Student: The target is the molybdopterin synthase sulfur carrier subunit from Verrucomicrobiae.

Target sequence: MPVIIRIPSSLRNLADARDNFLTEASTVGEALDCLLKDCPDLKPHLEDERGNLPPFINVFLNEEDIRFLDGKASQCQQGDEISIVAAIAGG

Starting minibinder: PPPSVELSLFKNEEGERVIVLVNRAAGVKFSIEFVSDGLSLKMIRTHLISTFDHLIEEARKKGVPEKDLEEGRRIFEKELEEFMKKLEAESQ

The two are predicted to dock like this:
Amino acid sequence: MPVIIRIPSSLRNLADARDNFLTEASTVGEALDCLLKDCPDLKPHLEDERGNLPPFINVFLNEEDIRFLDGKASQCQQGDEISIVAAIAGG
Amino acid sequence: PPPSVELSLFKNEEGERVIVLVNRAAGVKFSIEFVSDGLSLKMIRTHLISTFDHLIEEARKKGVPEKDLEEGRRIFEKELEEFMKKLEAESQ
């Protein structure tokens, strides 16, 4: 079973209206790179100029924020779920 | 009077559960929202804290005194705990 990336509702239209993206990857960063290769329009929403996650975006490996793990180097296995959570600022 | 930090849950037109944070504390007015469907309570808490931390840093850059930032965080933490308890109770 592959690694599952859950795409936030607000960005679903840039991922062919998919809720999930499935890929083979050993790290969170590798998995995200696969997603961005498949859906390049997502890139400015998920990476800042320095390649880091922008404000109001969090990435979880299962239920753990990757900031408290090894960041994009965090190891992942088949069946793991990478959740992208995106907030919309109103003002 | 309404609290200077408000957390609420509603359903959007698509039936998704949405969490809204409205902040008027620390001299900074903002709101944010995100879809909470499929997120654990731990993920929700983490995302809200991360979002508020970012907004506090923006307020610091605008020159808001540290004393006001500290009070704003205290208010946020109180409202967050109350909100998370409500979410936990509703999930049982």

Tutor: Every structure and binding outcome here is computed rather than measured.

Student: If the starting binder acquires F30L, which way would binding move?

Tutor: Upward, by prediction. The binder's F30, on strand 3, has no steady contact with the target, whereas L30 rests against the target's F56. The binder's H54 loses its contact with that ring. A smaller, more flexible hydrophobic side chain may fit better beside F56. This mutant becomes the best design so far.

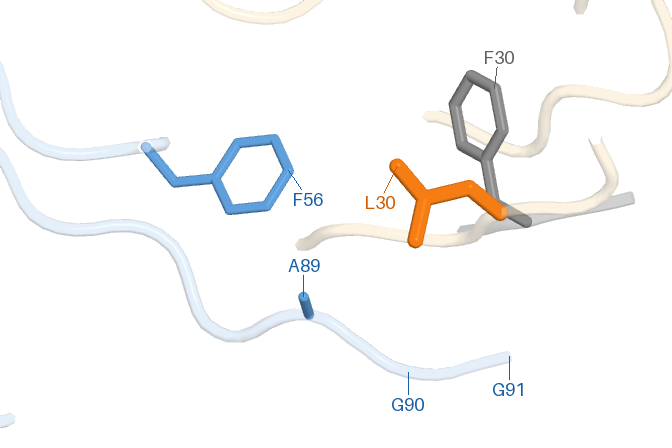
F30L near the target's F56, A89, G90 and G91, with the old side chain gray, the new one orange and target residues blue. The close-ups each come from a single predicted structure, whose polar contacts are dashed; the description keeps to bonds found in a majority of the models.

Student: How do L30T and E33Q together look for binding?

Tutor: Poor; predicted binding deteriorates. T30 gives up the target's F56 and only grazes its G90, although the binder's H54 and L55 pick up F56. Q33 keeps the backbone hydrogen bond to the target's I88. Losing leucine's hydrophobic reach is a plausible cause, but the swaps aren't separated. Neither is kept.

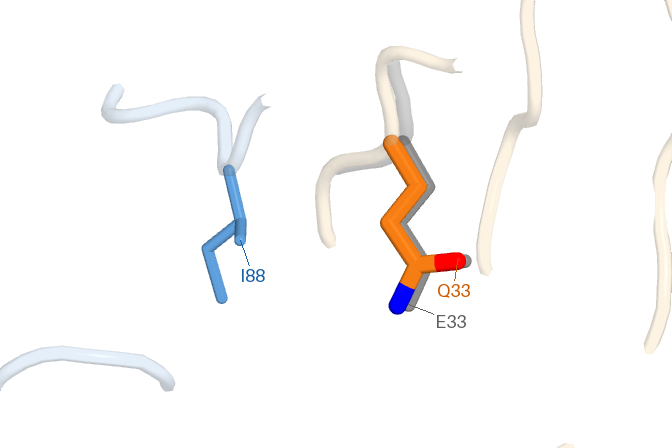
E33Q beside the target's I88.

Student: What's the effect of L39I on binding?

Tutor: Positive, in the model. This binder loop residue lies against the target's V85 both before and after. The binder's H54 and L55 gain contact with the target's F56, while L30 loses it. Isoleucine branches closer to the backbone and may seat the loop differently, though the contacts don't settle the reason. L39I joins F30L in the best design so far.

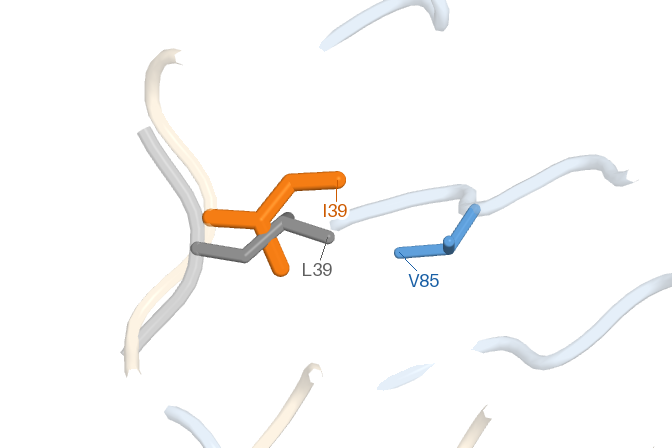
L39I beside the target's V85.

Student: Before I put E16I with E33A on the order sheet, does the pair hurt binding?

Tutor: Yes, predicted binding suffers badly. The binder's E16, on strand 2, hydrogen-bonds to the target's S9 and forms a salt bridge with its R12. Isoleucine can do neither and finds no steady partner. A33 retains the backbone bond to the target's I88, while the binder's I32 slips off the target's A87. The lost polar contacts are the natural suspect, though either swap could contribute. Both are dropped.

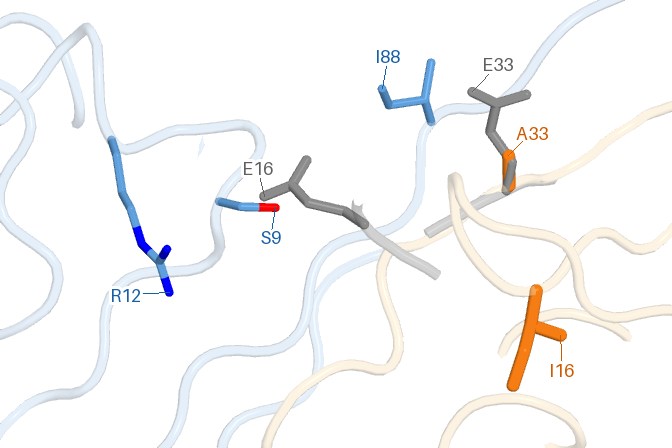
E16I and E33A with the target's S9, R12 and I88.

Student: What is the net effect of altering the best design so far with S40Y?

Tutor: A large predicted loss. The binder's S40, in the loop, only brushes the target's E63. Tyrosine gains a hydrogen bond to the target's R6, but back on strand 3, the binder's I32 loses the target's F56 and A89, and F34 loses A87. The bulky ring may shift the binder at a cost that one new bond can't repay. Serine stays.

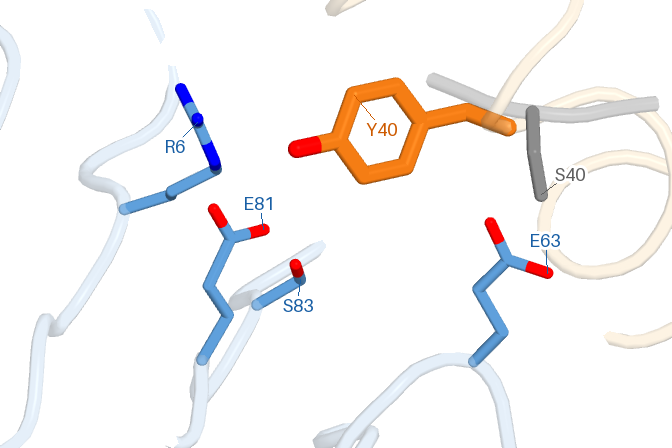
S40Y among the target's R6, E63, E81 and S83.

Student: Should I prioritize E33T when choosing which binders to make?

Tutor: No particular reason to; predicted binding is about the same. Threonine keeps glutamate's hydrogen bond to the target's I88. That bond joins backbone to backbone, which probably explains why the charge is dispensable here. The best design so far keeps E33.

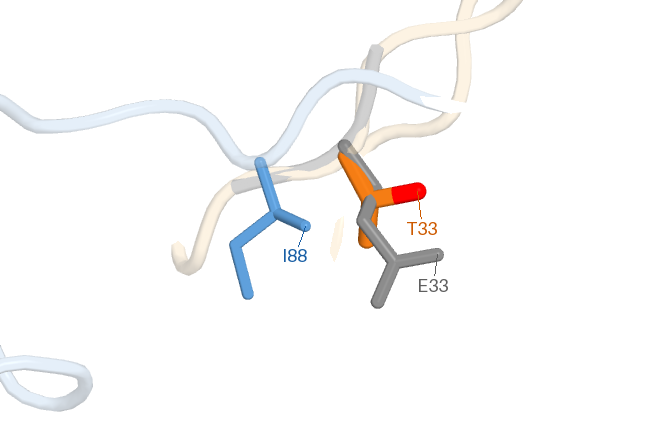
E33T beside the target's I88.

Student: Suppose it acquires G38V and K42S. Which way does binding go?

Tutor: Sharply downward, most likely. The binder's K42, on helix 1, forms a salt bridge with the target's E64; the short, neutral serine loses it and merely skims the target's E63. Neither glycine nor valine at binder position 38 makes a steady contact, but valine could strain a loop that relies on glycine's flexibility. I can't divide the blame, and neither swap is kept.

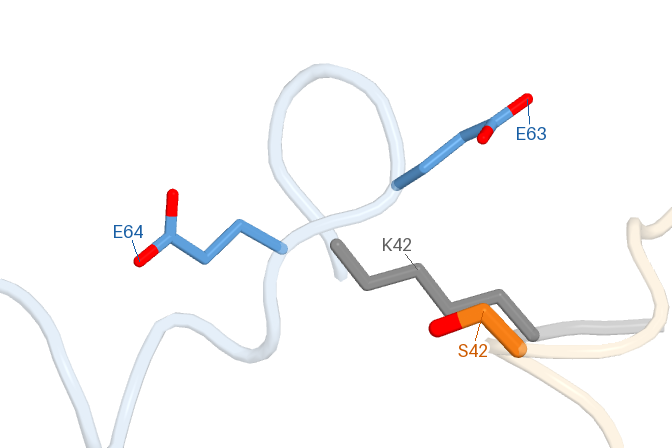
K42S near the target's E63 and E64.

Student: How does M43I look?

Tutor: Very poor; modelled binding falls a long way. From helix 1, the binder's M43 lies across the target's F60, E63 and S83. Isoleucine keeps the first two but misses S83. Elsewhere, the binder's I32 and L55 lose contacts, while F34 and S40 gain some. Methionine's long, unbranched chain seems to fit this surface in a way the stubbier isoleucine can't, so it stays.

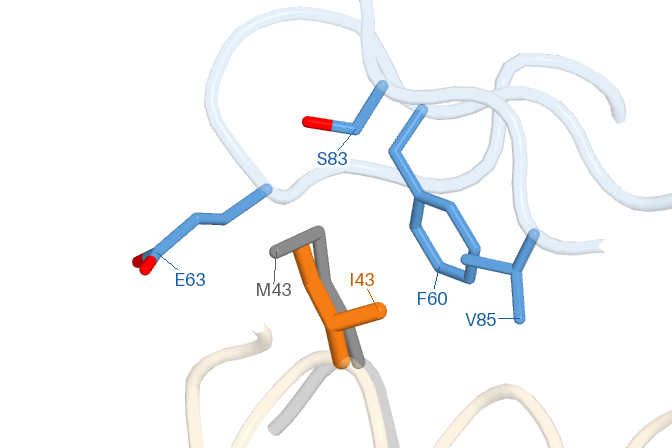
M43I with the target's F60, E63, S83 and V85.

Student: And the effect of S40H, briefly?

Tutor: Strongly negative, as computed. Histidine presses against the target's E63, which serine hardly reaches. The binder's L30 and H47 gain contact with the target's F56, and F34 with its V85, while the binder's L55 loses F56. Those contacts don't explain such a drop. Since tyrosine also fares badly, I infer that this loop position accommodates rings poorly. S40 remains.

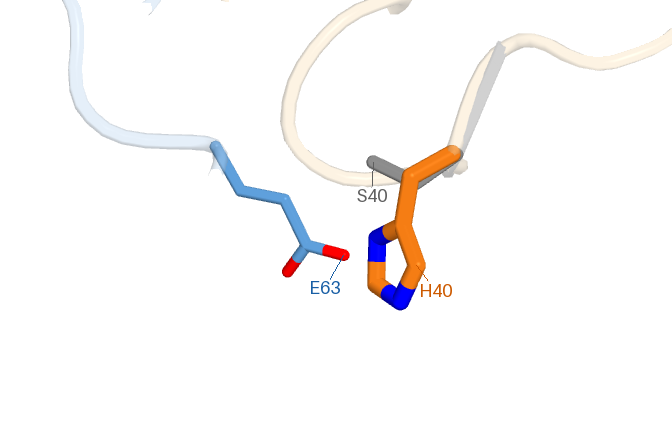
S40H beside the target's E63.

Student: Would I32A with T51N hurt binding if I ordered it?

Tutor: No, it's predicted to help. On strand 3, the binder's I32 touches the target's F56, A87 and A89, whereas alanine touches only F56. On helix 1, N51 lies against the same ring, as T51 does. Trimming a side chain might let strand and helix settle more comfortably around F56, but the contacts show no obvious gain, and neither swap can take the credit alone. Both enter the best design so far.

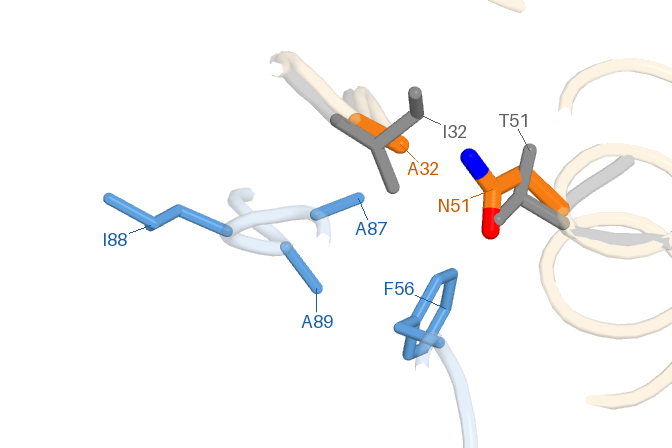
I32A and T51N with the target's F56, A87, I88 and A89.

Student: What's the net effect of F10Y on that design?

Tutor: Essentially none is predicted. Position 10 is on the binder's strand 1, and neither ring has a steady contact with the target, so the added hydroxyl has no evident partner there. F10 stays.

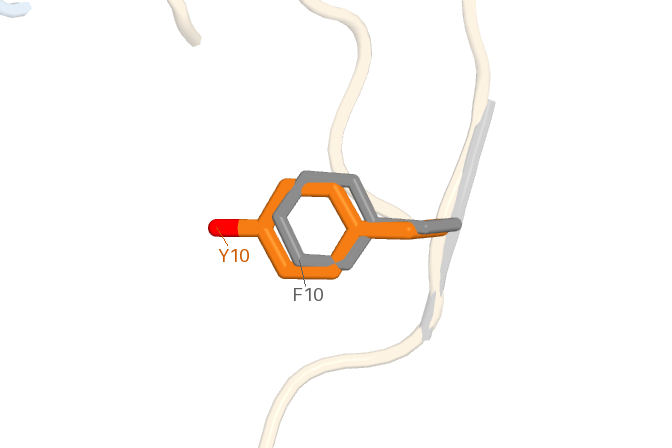
F10Y, with no target residue close enough to be drawn.

Student: Should the mutant with E16N and A32E be a priority?

Tutor: No, deprioritize it; expected binding falls steeply. N16 loses glutamate's hydrogen bond to the target's S9. E32 leaves the target's F56 for A87, bringing a charge to a hydrophobic patch. The strand pairing shifts too: the binder's S31 bonds to the target's G91 instead of G90, and E33 gains a backbone bond to its A89. Either swap could be behind this apparent slippage, and both are discarded.

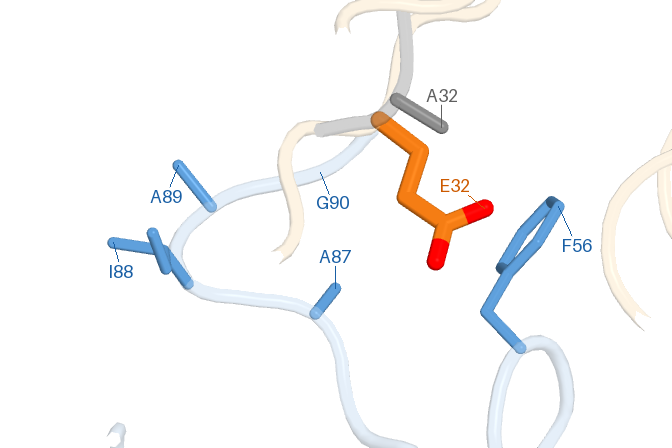
A32E with the target's F56, A87, I88, A89 and G90.

Student: If the best design so far takes on K29L and E33V, where does binding head?

Tutor: Far downward, the model says. The binder's K29, on strand 3, only grazes the target's G90 and G91. L29 takes over the backbone bond to G90 from the binder's S31, and V33 loses the one to the target's I88, just brushing its S9 and A86. The binder's A32 and F34 also lose their packing. The strand appears to fall out of register. Valine normally suits strands, and the similarly shaped threonine is tolerated at 33, so I wouldn't blame it alone. Neither swap is kept.

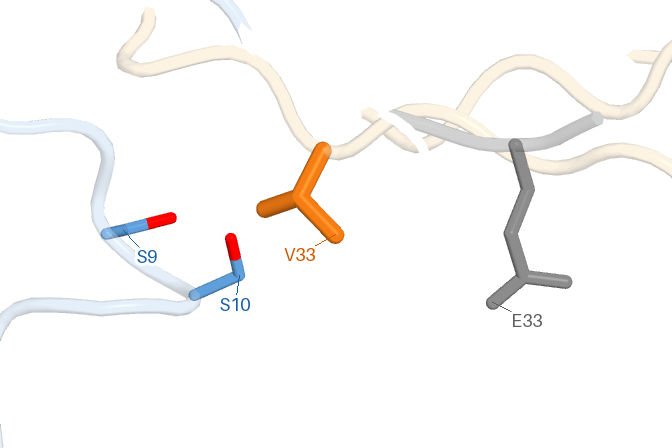
E33V near the target's S9 and S10, with the old binder laid onto the new pose.

Student: How does K29R look?

Tutor: Unremarkable, with predicted binding roughly unchanged. Arginine keeps the positive charge and, like lysine, makes only glancing contact with the target's terminal G90 and G91. Little seems to change at the interface, and K29 stays.

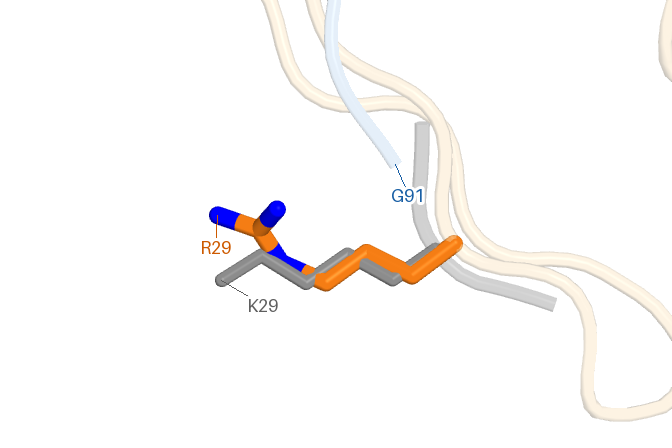
K29R near the target's G91.

Student: In a word or two, what does N51P do to binding?

Tutor: Very negative, by prediction. Proline still touches the target's F56, but the binder's L55, a turn further along helix 1, no longer does. Proline lacks the backbone NH that a helix uses for hydrogen bonding, so it probably distorts the segment that cradles F56. We keep N51.

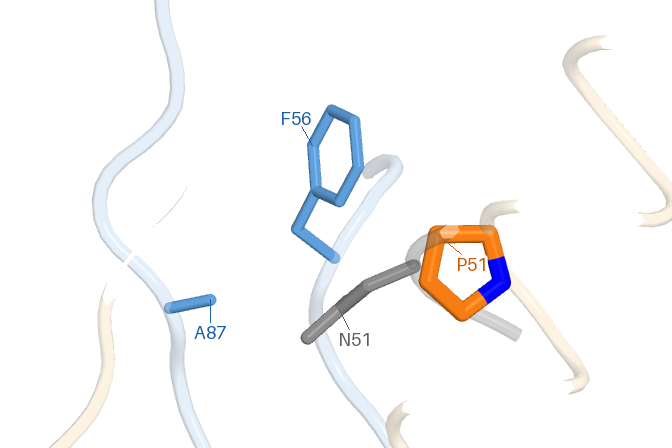
N51P with the target's F56 and A87.

Student: Before M43Y goes on the order sheet, does it hurt?

Tutor: Yes, predicted binding suffers severely. Methionine sits against the target's F60, E63 and S83, but with tyrosine the model can't place the binder reliably, so there are no new contacts to trust. A broad, rigid ring may not fit where a flexible chain does. M43 stays.

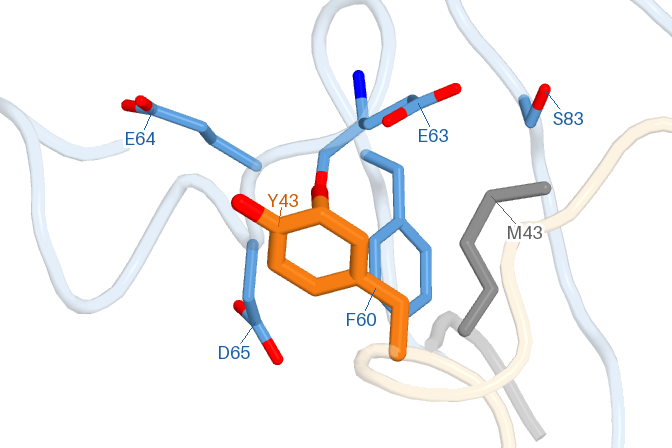
M43Y with the target's F60, E63, E64, D65 and S83.

Student: What's the net result of combining M43T and H47N?

Tutor: A net loss in computed binding. T43 keeps only the target's F60, giving up E63 and S83. One helical turn along, N47 preserves histidine's hydrogen bond to the target's N58 and its contact with V85, but loses A86. The binder's F34 gains contact with V85. Both smaller side chains cover less of the target, which may explain the decline, though their shares are unknown. Neither is kept.

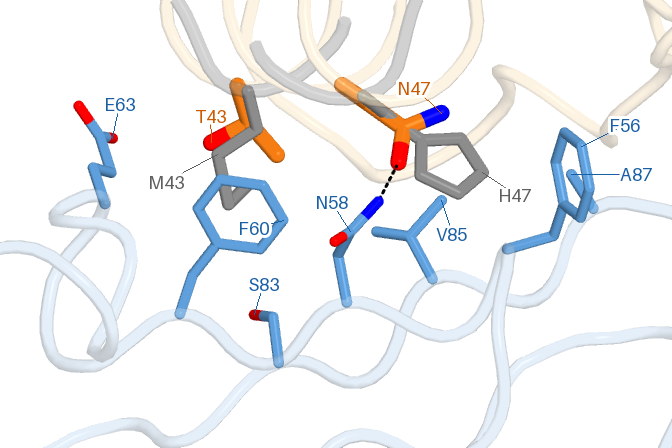
M43T and H47N with the target's F56, N58, F60, E63, S83, V85 and A87.

Student: Should I prioritize A32M?

Tutor: No; predicted binding falls. Methionine keeps alanine's contact with the target's F56 and adds A87, while the binder's H47 gains packing against the target's N58. The added contacts don't account for a loss, but a longer side chain may crowd the space beside F56. Alanine stays.

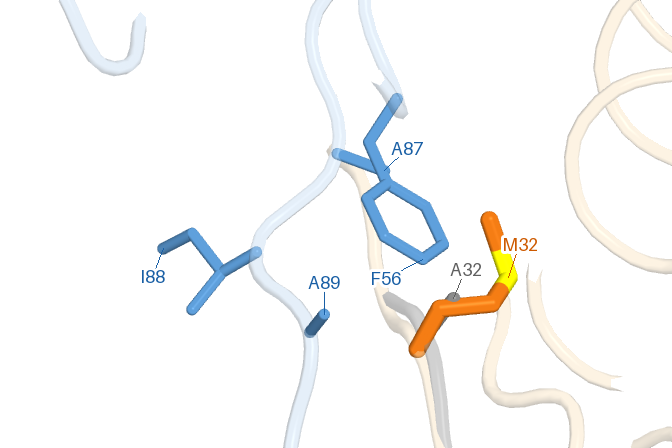
A32M with the target's F56, A87, I88 and A89.

Student: Which design is best overall?

Tutor: The one carrying F30L, I32A, L39I and T51N. It is predicted to bind far better than the start, with a confidently modelled interface.

Final design: PPPSVELSLFKNEEGERVIVLVNRAAGVKLSAEFVSDGISLKMIRTHLISNFDHLIEEARKKGVPEKDLEEGRRIFEKELEEFMKKLEAESQ

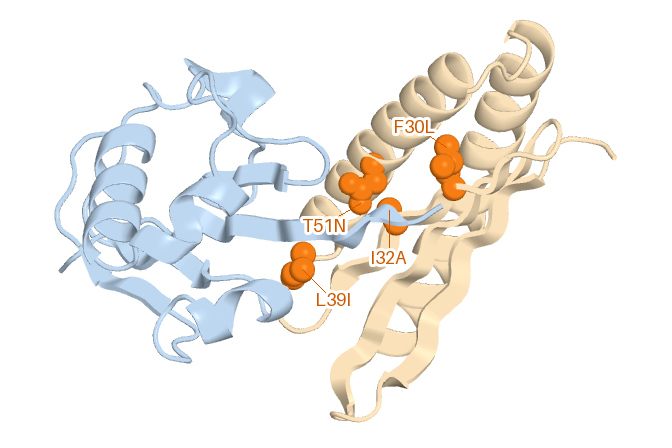
The whole final complex, with the target pale blue, the binder pale orange and side chains that differ from the start as orange spheres.

Student: So what does this target want from a binder?

Tutor: The predictions favor a strand paired with the target's tail, backbone to backbone: binder S31 with target G90, and binder 33 with target I88. Glutamate or threonine serves at 33, and F34 rests on the target's A87.

The target's F56 is surrounded by the binder's A32, N51, H54 and L55. Alanine is favored over methionine at 32, and leucine over phenylalanine at nearby 30. In the binder's loop, isoleucine at 39 suits the target's V85, with a small serine at 40. On the helix, slender M43 spans the target's F60, E63 and S83, while H47 and S50 hydrogen-bond to its N58. Binder E16, bonded to target S9, and binder K42, paired with target E64, look worth keeping, though each is only replaced alongside another swap.

The predictions argue against rings at binder position 40, branched or aromatic replacements for M43, proline at 51, and changes that shift the strand pairing. They reward fit over added contacts.